# Minibinder swaps against a DUF2605 domain-containing protein

The target was a DUF2605 domain-containing protein from Synechococcales.

Target sequence: MSDLPSTPDSTPRPGAAGELLDQLLGSLLLDFDFWFDRGLLLLQHCPESVLATEDQEALSERLDTARKELIAARTLRSAAPVSMALDMQAMAPWHRLVLSVWNLSAELRQAGVVLPELPPAPKP

Starting binder: VKKKSKFQKFIKKLSKLKKQLKKFFKKLDDDDDDDEAVKKILKLAKKVEKEISEELEDDDELFFEGKYDLRYFLFMALSKYFKKKK

The predicted pose of the binder on its target:
């Protein structure tokens, strides 16, 4: 007896593209939450030699602001039936901020700073 | 530094896969074939995700970065594609 012999075929549905976009949006909102939190944590371990104090404060303010924007976006998404509640243009600044977090992580690793571990990847 | 070499290989592979997705979007010039486009995109995205998982099993940060980058790319590309149709 097999528990998962095959995935059933998707039934045709109106708005399959809309459903995919909504699923991606939901996943991206979680991604932004993860990376913005990671950025704030990394700043707690960041020496001035890697990023000057004033630049750390500026990045922290951008991350805090973005987290508040993200909370508002999640609330609006749950209240609105239309994915138009979130615009692609709103995500571009968040994406650039994620890239800044990745750059900070790389610079900290290059400097030999021991970083908090990421959560383990989900295993099936 | 060996870590940089693995990262550079990963970035190149990810860039190639994103080019394949762009080509698929350009080939999906059908007025009524949204369901077929979604199926092809999901199939390619699943292949890309599997290759990322196999390449990066030991580097959790690169794994999360790759998955995010793919999701962001797909969202932006799909949004442009369907905005163009409407």
């Amino acid at each position: 007896m097999s528990d998962l012999p095959s995935t059933p075929d998707s039934t045709p549905r109106p708005g399959a593209a809309g459903e995919l976009l909504d699923q991606l949006l939901g996943s991206l909102l979680l991604d932004f939450d993860f990376w913005f939190d990671r950025g704030l944590l990394l700043l707690q371990h960041c020496p001035e030699s890697v990023l000057a104090t004033e630049d750390q404060e500026a990045l922290s303010e951008r991350l805090d602001t973005a987290r508040k924007e993200l909370i508002a976006a999640r609330t609006l998404r749950s209240a609105a039936p239309v994915s138009m509640a979130l615009d692609m243009q709103a995500m571009a600044p968040w994406h650039r901020l994620v890239l800044s977090v990745w750059n900070l992580s790389a610079e900290l690793r290059q400097a030999g700073v021991v970083l908090p571990e990421l959560p383990p990847a989900p295993k099936p | 530094v060996k870590k940089k070499s693995k990262f550079q290989k990963f970035i190149k592979k990810l860039s190639k896969l994103k080019k394949q997705l762009k080509k698929f979007f350009k080939k999906l010039d059908d007025d009524d074939d949204d369901d077929e486009a979604v199926k092809k995109i999901l199939k390619l995205a699943k292949k890309v995700e599997k290759e990322i998982s196999e390449e990066l099993e030991d580097d959790d940060e690169l794994f999360f970065e790759g998955k995010y980058d793919l999701r962001y790319f797909l969202f932006m590309a799909l949004s442009k594609y369907f905005k163009k149709k409407k």

All structures and binding effects described here were computed, not measured.

## D34E

When D34E was introduced into the binder, predicted binding stayed about the same, so the starting design remained the incumbent. D34, in binder helix 2, had no steady contact. The longer glutamate reached target G15 and A17 and hydrogen-bonded to the A17 backbone, to no apparent benefit.

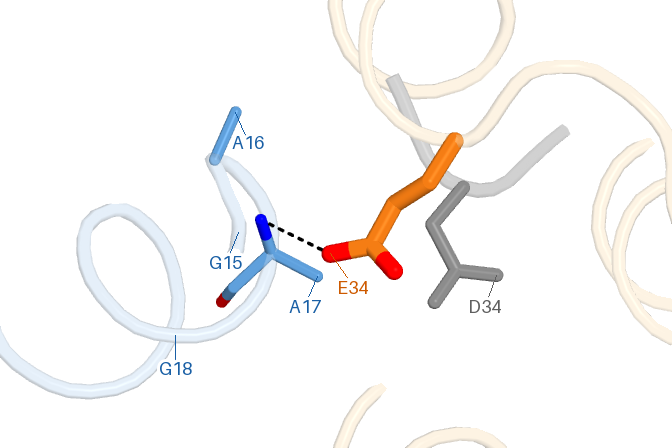
D34E near target G15, A16, A17 and G18, with the old side chain gray, the new one orange and target residues blue. Here and below, any dashes link polar atoms that lie close in one sampled model; the discussion ignores those that don't recur across predictions.

## L74M

Carrying L74M, the binder was unchanged in predicted binding, and the incumbent stayed. Both side chains lay against target L24 from binder helix 3, suggesting that one sizeable hydrophobic residue could stand in for another.

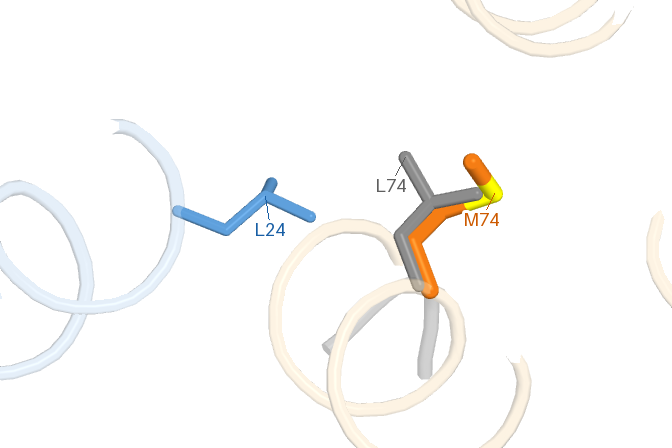
L74M beside target L24.

## E61P, Y68E and F82W

This mutant was thought to be less able to bind the target and was dropped. In helix 3, proline gave up E61's salt bridge with target R109 and hydrogen bond to S105. Glutamate lost most of Y68's largely hydrophobic pocket and put a negative charge near target D31. Binder W82 extended its contacts from target A17 to G18, L21 and S83. Either of the first two swaps could have explained the decline.

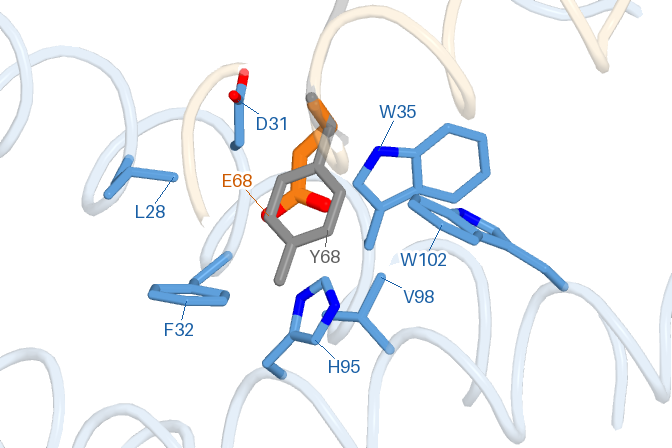
Y68E among target L28, D31, F32, W35, H95, V98 and W102.

## Y68I

Y68I probably impaired binding and was discarded. Isoleucine still touched target D31, F32, V98 and W102, but lost L28, W35 and the hydrogen bond to H95. Binder D69 bonded to H95 instead, without making up the loss. The pocket appeared to need more than hydrophobicity, perhaps tyrosine's long ring and hydroxyl.

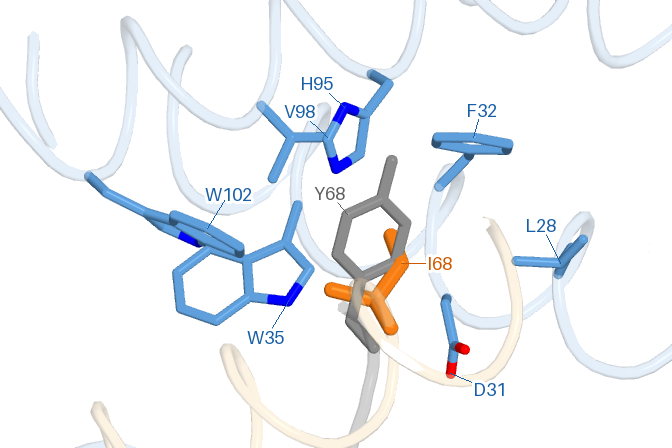
Y68I with target L28, D31, F32, W35, H95, V98 and W102.

## D31T, D69L and Y72K

Together, these changes were predicted to help binding, and the mutant became the incumbent. Binder position 31, in helix 1, had no steady contact before or after. In helix 3, D69 had only grazed target W102, whereas leucine packed against it, and K72 kept tyrosine's contact with target H95. A hydrophobic partner for the tryptophan ring was a plausible source of the gain, but no swap was tested alone.

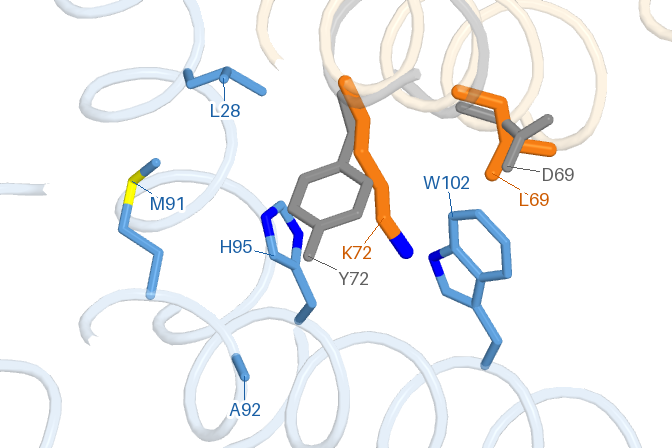
Y72K and D69L near target L28, M91, A92, H95 and W102.

## F64M

With F64M, the modelled complex seemed just as tightly bound, and the incumbent stood. Methionine, in helix 3, kept the contacts with target F34 and W35 but let go of P119, P120 and A121. Reaching that C-terminal stretch from here appeared dispensable.

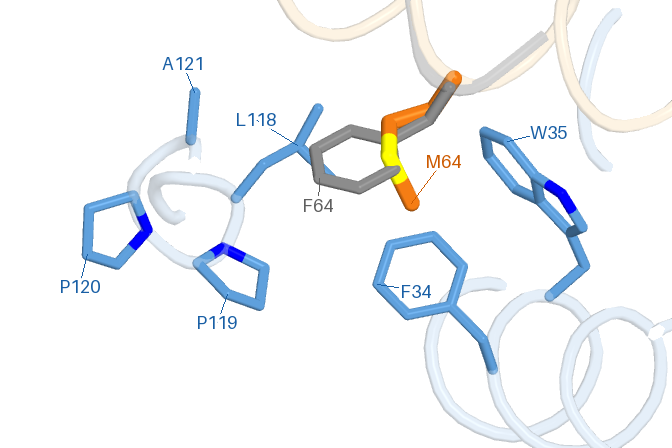
F64M beside target F34, W35 and L118 through A121.

## F75Y

When F75Y was introduced, predicted binding held about level, and the swap was not kept. Binder F75, in helix 3, sat among target L21, L24, L25, L28 and M91. Tyrosine retained these, reached M88 and hydrogen-bonded to the L86 backbone. That bond may only have repaid the cost of taking a hydroxyl out of water.

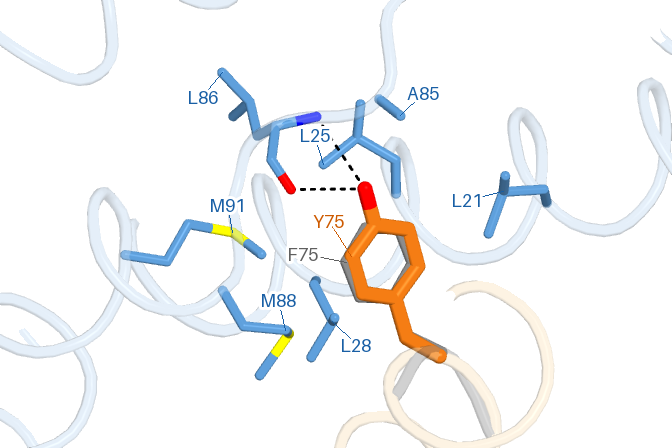
F75Y among target L21, L25, L28, A85, L86, M88 and M91.

## F82L

Carrying F82L, the binder showed improved predicted binding and became the incumbent. Near the end of helix 3, phenylalanine had rested on target A17, while leucine touched both A17 and L21. The branched side chain may have fitted this aliphatic surface better than a flat ring. Binder D35 also gained contact with target P12.

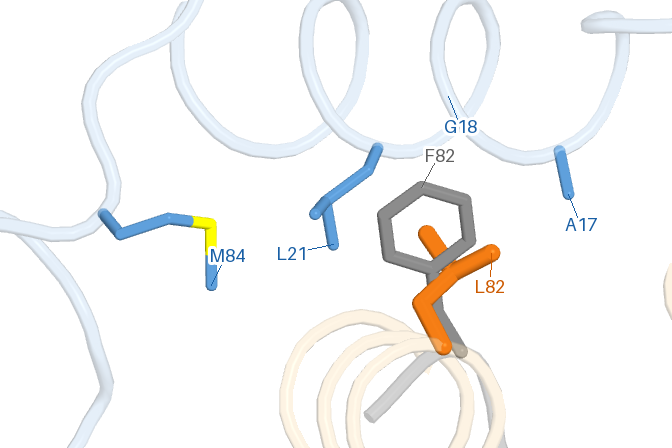
F82L near target A17, G18, L21 and M84.

## L74A

The L74A mutant was thought to be less able to bind, and leucine was retained. Alanine still touched target L24, but its methyl group presumably covered less of it. Since methionine had been tolerated, hydrophobic bulk seemed to matter here.

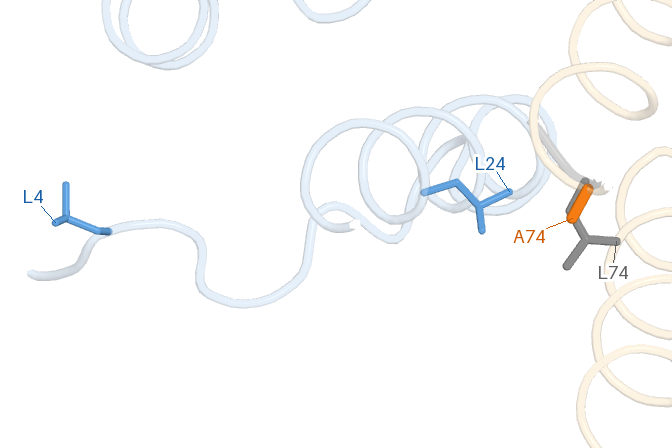
L74A with target L4 and L24.

## E65M

E65M probably made no difference to binding and was not adopted. Like glutamate, methionine lay against target W35 and W102 from helix 3. Binder F7, E61 and L62 gained contact with W102, but binder Y68 lost it, F64 lost target W35 and D35 lost target P12. The gains and losses may have cancelled.

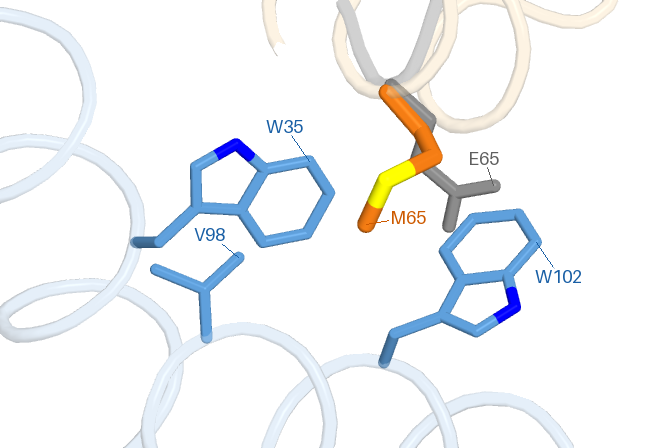
E65M beside target W35, V98 and W102.

## F64L

The F64L change was predicted to help binding and joined the incumbent. Leucine kept target F34 and W35 while releasing L118 and A121. Methionine had touched the same aromatic pair without a gain, so contacts alone did not explain the result. Leucine's more compact, less flexible shape may have suited the site.

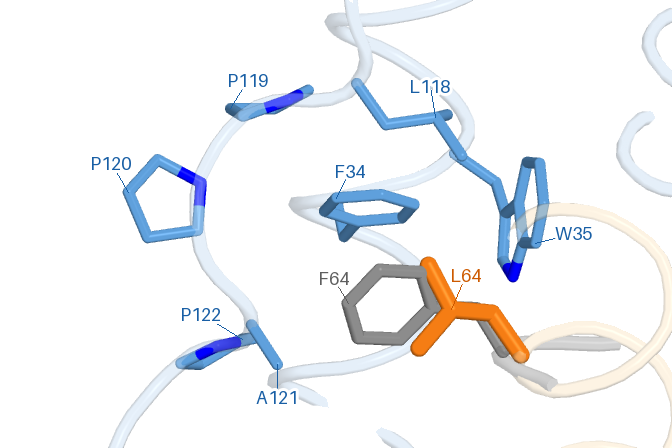
F64L with target F34, W35 and L118 through P122.

## S53A, D60S and E65Q

With these swaps, the modelled complex seemed more loosely bound, and the incumbent stayed. Binder position 53, in helix 2, made no steady contact either way. In helix 3, D60 had brushed target L118, and serine only skimmed L118 through A121. Q65 kept glutamate's contacts with target W35 and W102. The binder lost negative charge, but the contacts showed no clear cause.

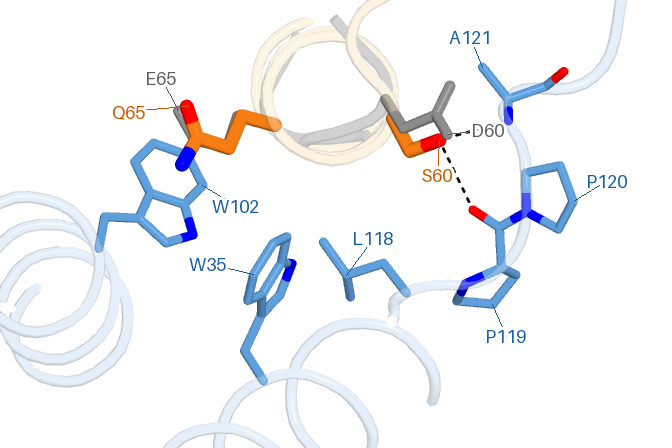
E65Q and D60S near target W35, W102 and L118 through A121.

## D34E, S53A and E65Q

When this set was introduced, predicted binding weakened, and it was dropped. Binder E34 packed against target A17, which aspartate had only grazed. A53 again had no steady partner, and Q65 stayed on target W35 and W102. Sharing S53A and E65Q with the previous mutant cast suspicion on that pair, though neither was isolated.

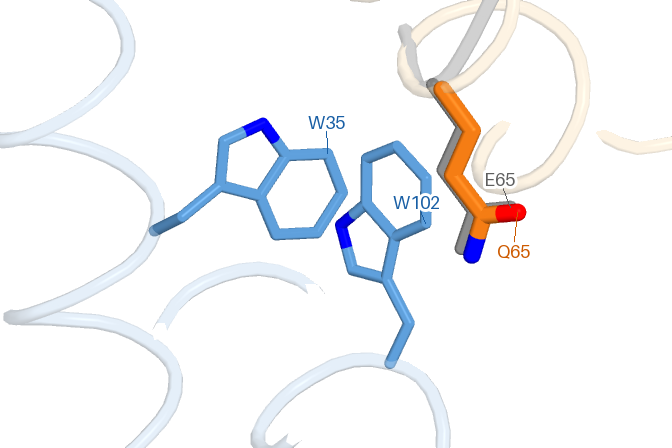
E65Q beside target W35 and W102.

## E61K, K67R and M76E

Carrying these helix 3 swaps, the binder was greatly impaired in predicted binding, and the incumbent remained. The pose shifted. Lysine gave up E61's bonds to target S105 and R109 and moved to L99, W102 and N103. Binder R67, where lysine had had no steady contact, bonded to target D31 and the P122 backbone. E76 set a charge against hydrophobic target M88, where methionine had been, and binder K83 lost its salt bridge with target D87. Charge reversal beside R109 was a likely, but not isolated, contributor.

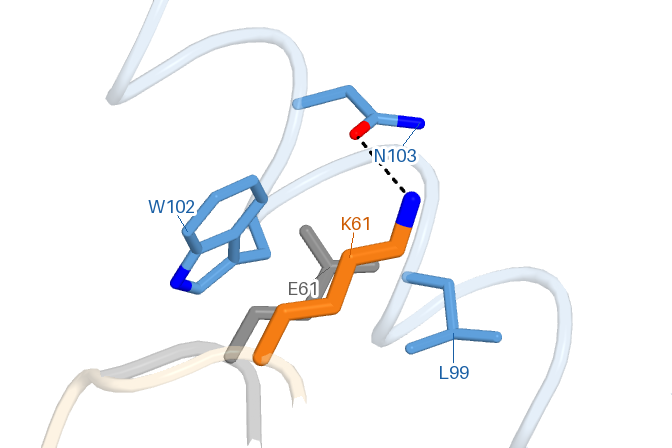
E61K with target L99, W102 and N103, the old binder overlaid on the new pose.

## D34E on the updated incumbent

This time, D34E was thought to leave the binder less able to bind, and it was set aside. Glutamate packed against target A17 and hydrogen-bonded to the A16 and A17 backbone. Elsewhere, binder I41, R71 and K83 lost their contacts with target L20, S27 and D87, respectively. Those losses may explain why a swap that was neutral on the starting design now carried a cost.

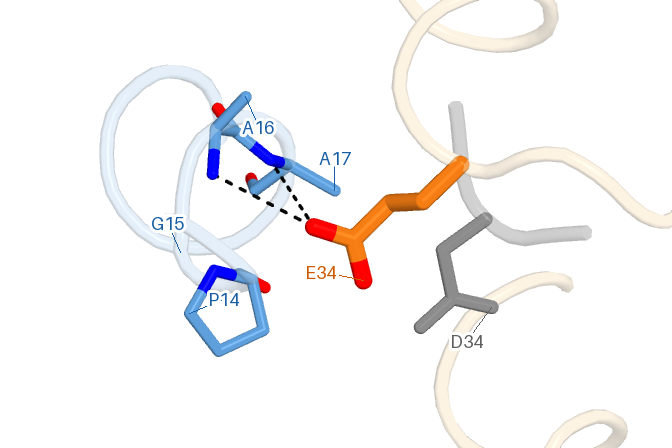
D34E near target P14, G15, A16 and A17.

## D35E, K72Y and S79R

This combination probably impaired binding and was not kept. Binder position 35, in helix 2, stayed without a steady contact. Y72 added target M91 to H95. In helix 3, S79 had grazed target L21, whereas arginine reached L86 and bonded to the M88 backbone. Binder F75 and K83 also gained contacts around target A85 and L86, but R71 no longer packed against target S27 and D31, and L74 left target L24. The trade appeared unfavorable.

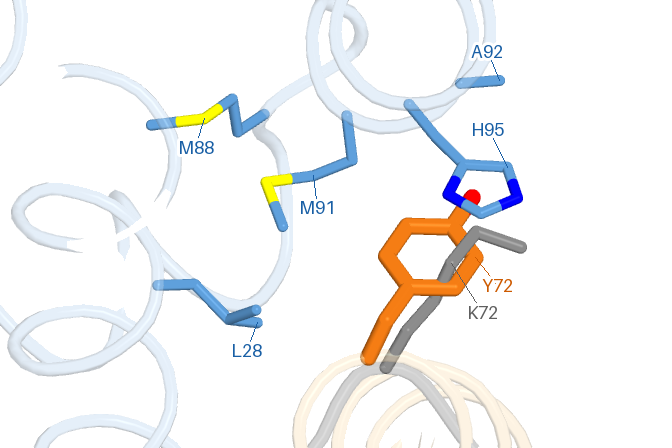
K72Y among target L28, M88, M91, A92 and H95.

## K67R, L69I and S79N

These changes were predicted to hurt binding severely, and the incumbent held. Binder R67, like lysine, had no steady partner, I69 stayed on target W102, and N79 only brushed target L21, M84 and M88. The binder's I41 and K83 lost target L20 and D87. Isoleucine and asparagine favor helices less than leucine does, which might have unsettled helix 3, but the contacts did not account for so large a drop.

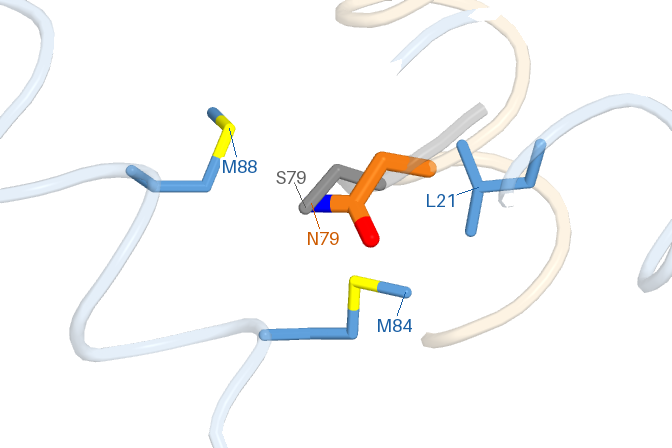
S79N near target L21, M84 and M88.

## D35A

With D35A, the modelled complex seemed more loosely bound, and the swap was discarded. Aspartate had no steady contact, and alanine only grazed target P12. Binder I41 lost target L20 and R71 lost target S27, suggesting an indirect effect on how the helices sat.

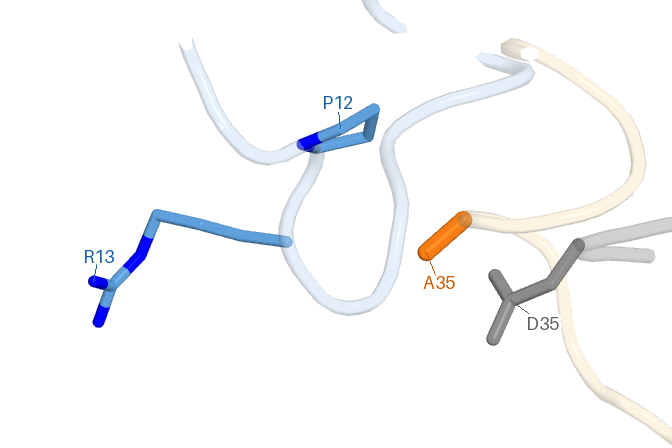
D35A near target P12 and R13.

## The final design and what the target favored

The best design carried D31T, F64L, D69L, Y72K and F82L. Its predicted binding was far better than that of the starting binder, and its interface was modelled with confidence.

Final binder: VKKKSKFQKFIKKLSKLKKQLKKFFKKLDDTDDDDEAVKKILKLAKKVEKEISEELEDDDELFLEGKYLLRKFLFMALSKYLKKKK

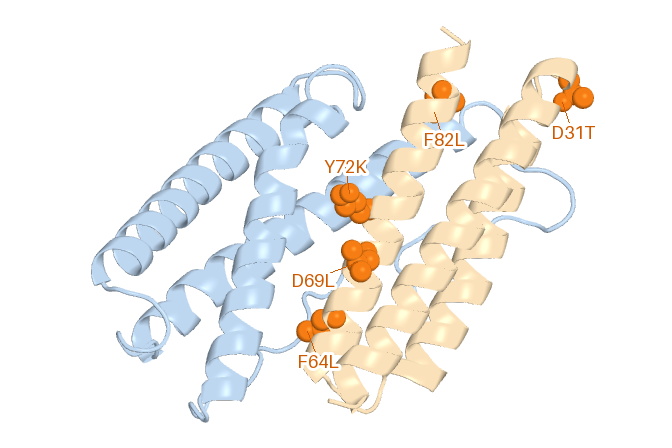
The final complex, with the target pale blue, the binder pale orange and the side chains that differ from the start as orange spheres.

The predictions favored an interface carried by binder helix 3, with tyrosine at 68 filling the pocket of target L28, F32, V98 and W102 and hydrogen-bonding to H95. Binder position 75 suited an aromatic ring among the target's leucines, and 74 needed hydrophobic bulk against target L24. Leucine was preferred at 64, against target F34 and W35, and at 82, near target A17. Leucine at 69, on target W102, was favored as part of a group. Binder M76, L78 and helix 2 residues V38, I41 and L42 completed the hydrophobic face.

Around that face, the best model paired binder E61 with target R109, R71 with target D31, and K83 with target D87. The predictions argued against shrinking binder Y68 or L74 and against altering binder D34 or D35 in the final design. Less directly, they also disfavored replacing E61 or placing acids at 68 and 76. Extra hydrogen bonds to the target backbone brought no predicted gain, and often came with lost contacts elsewhere.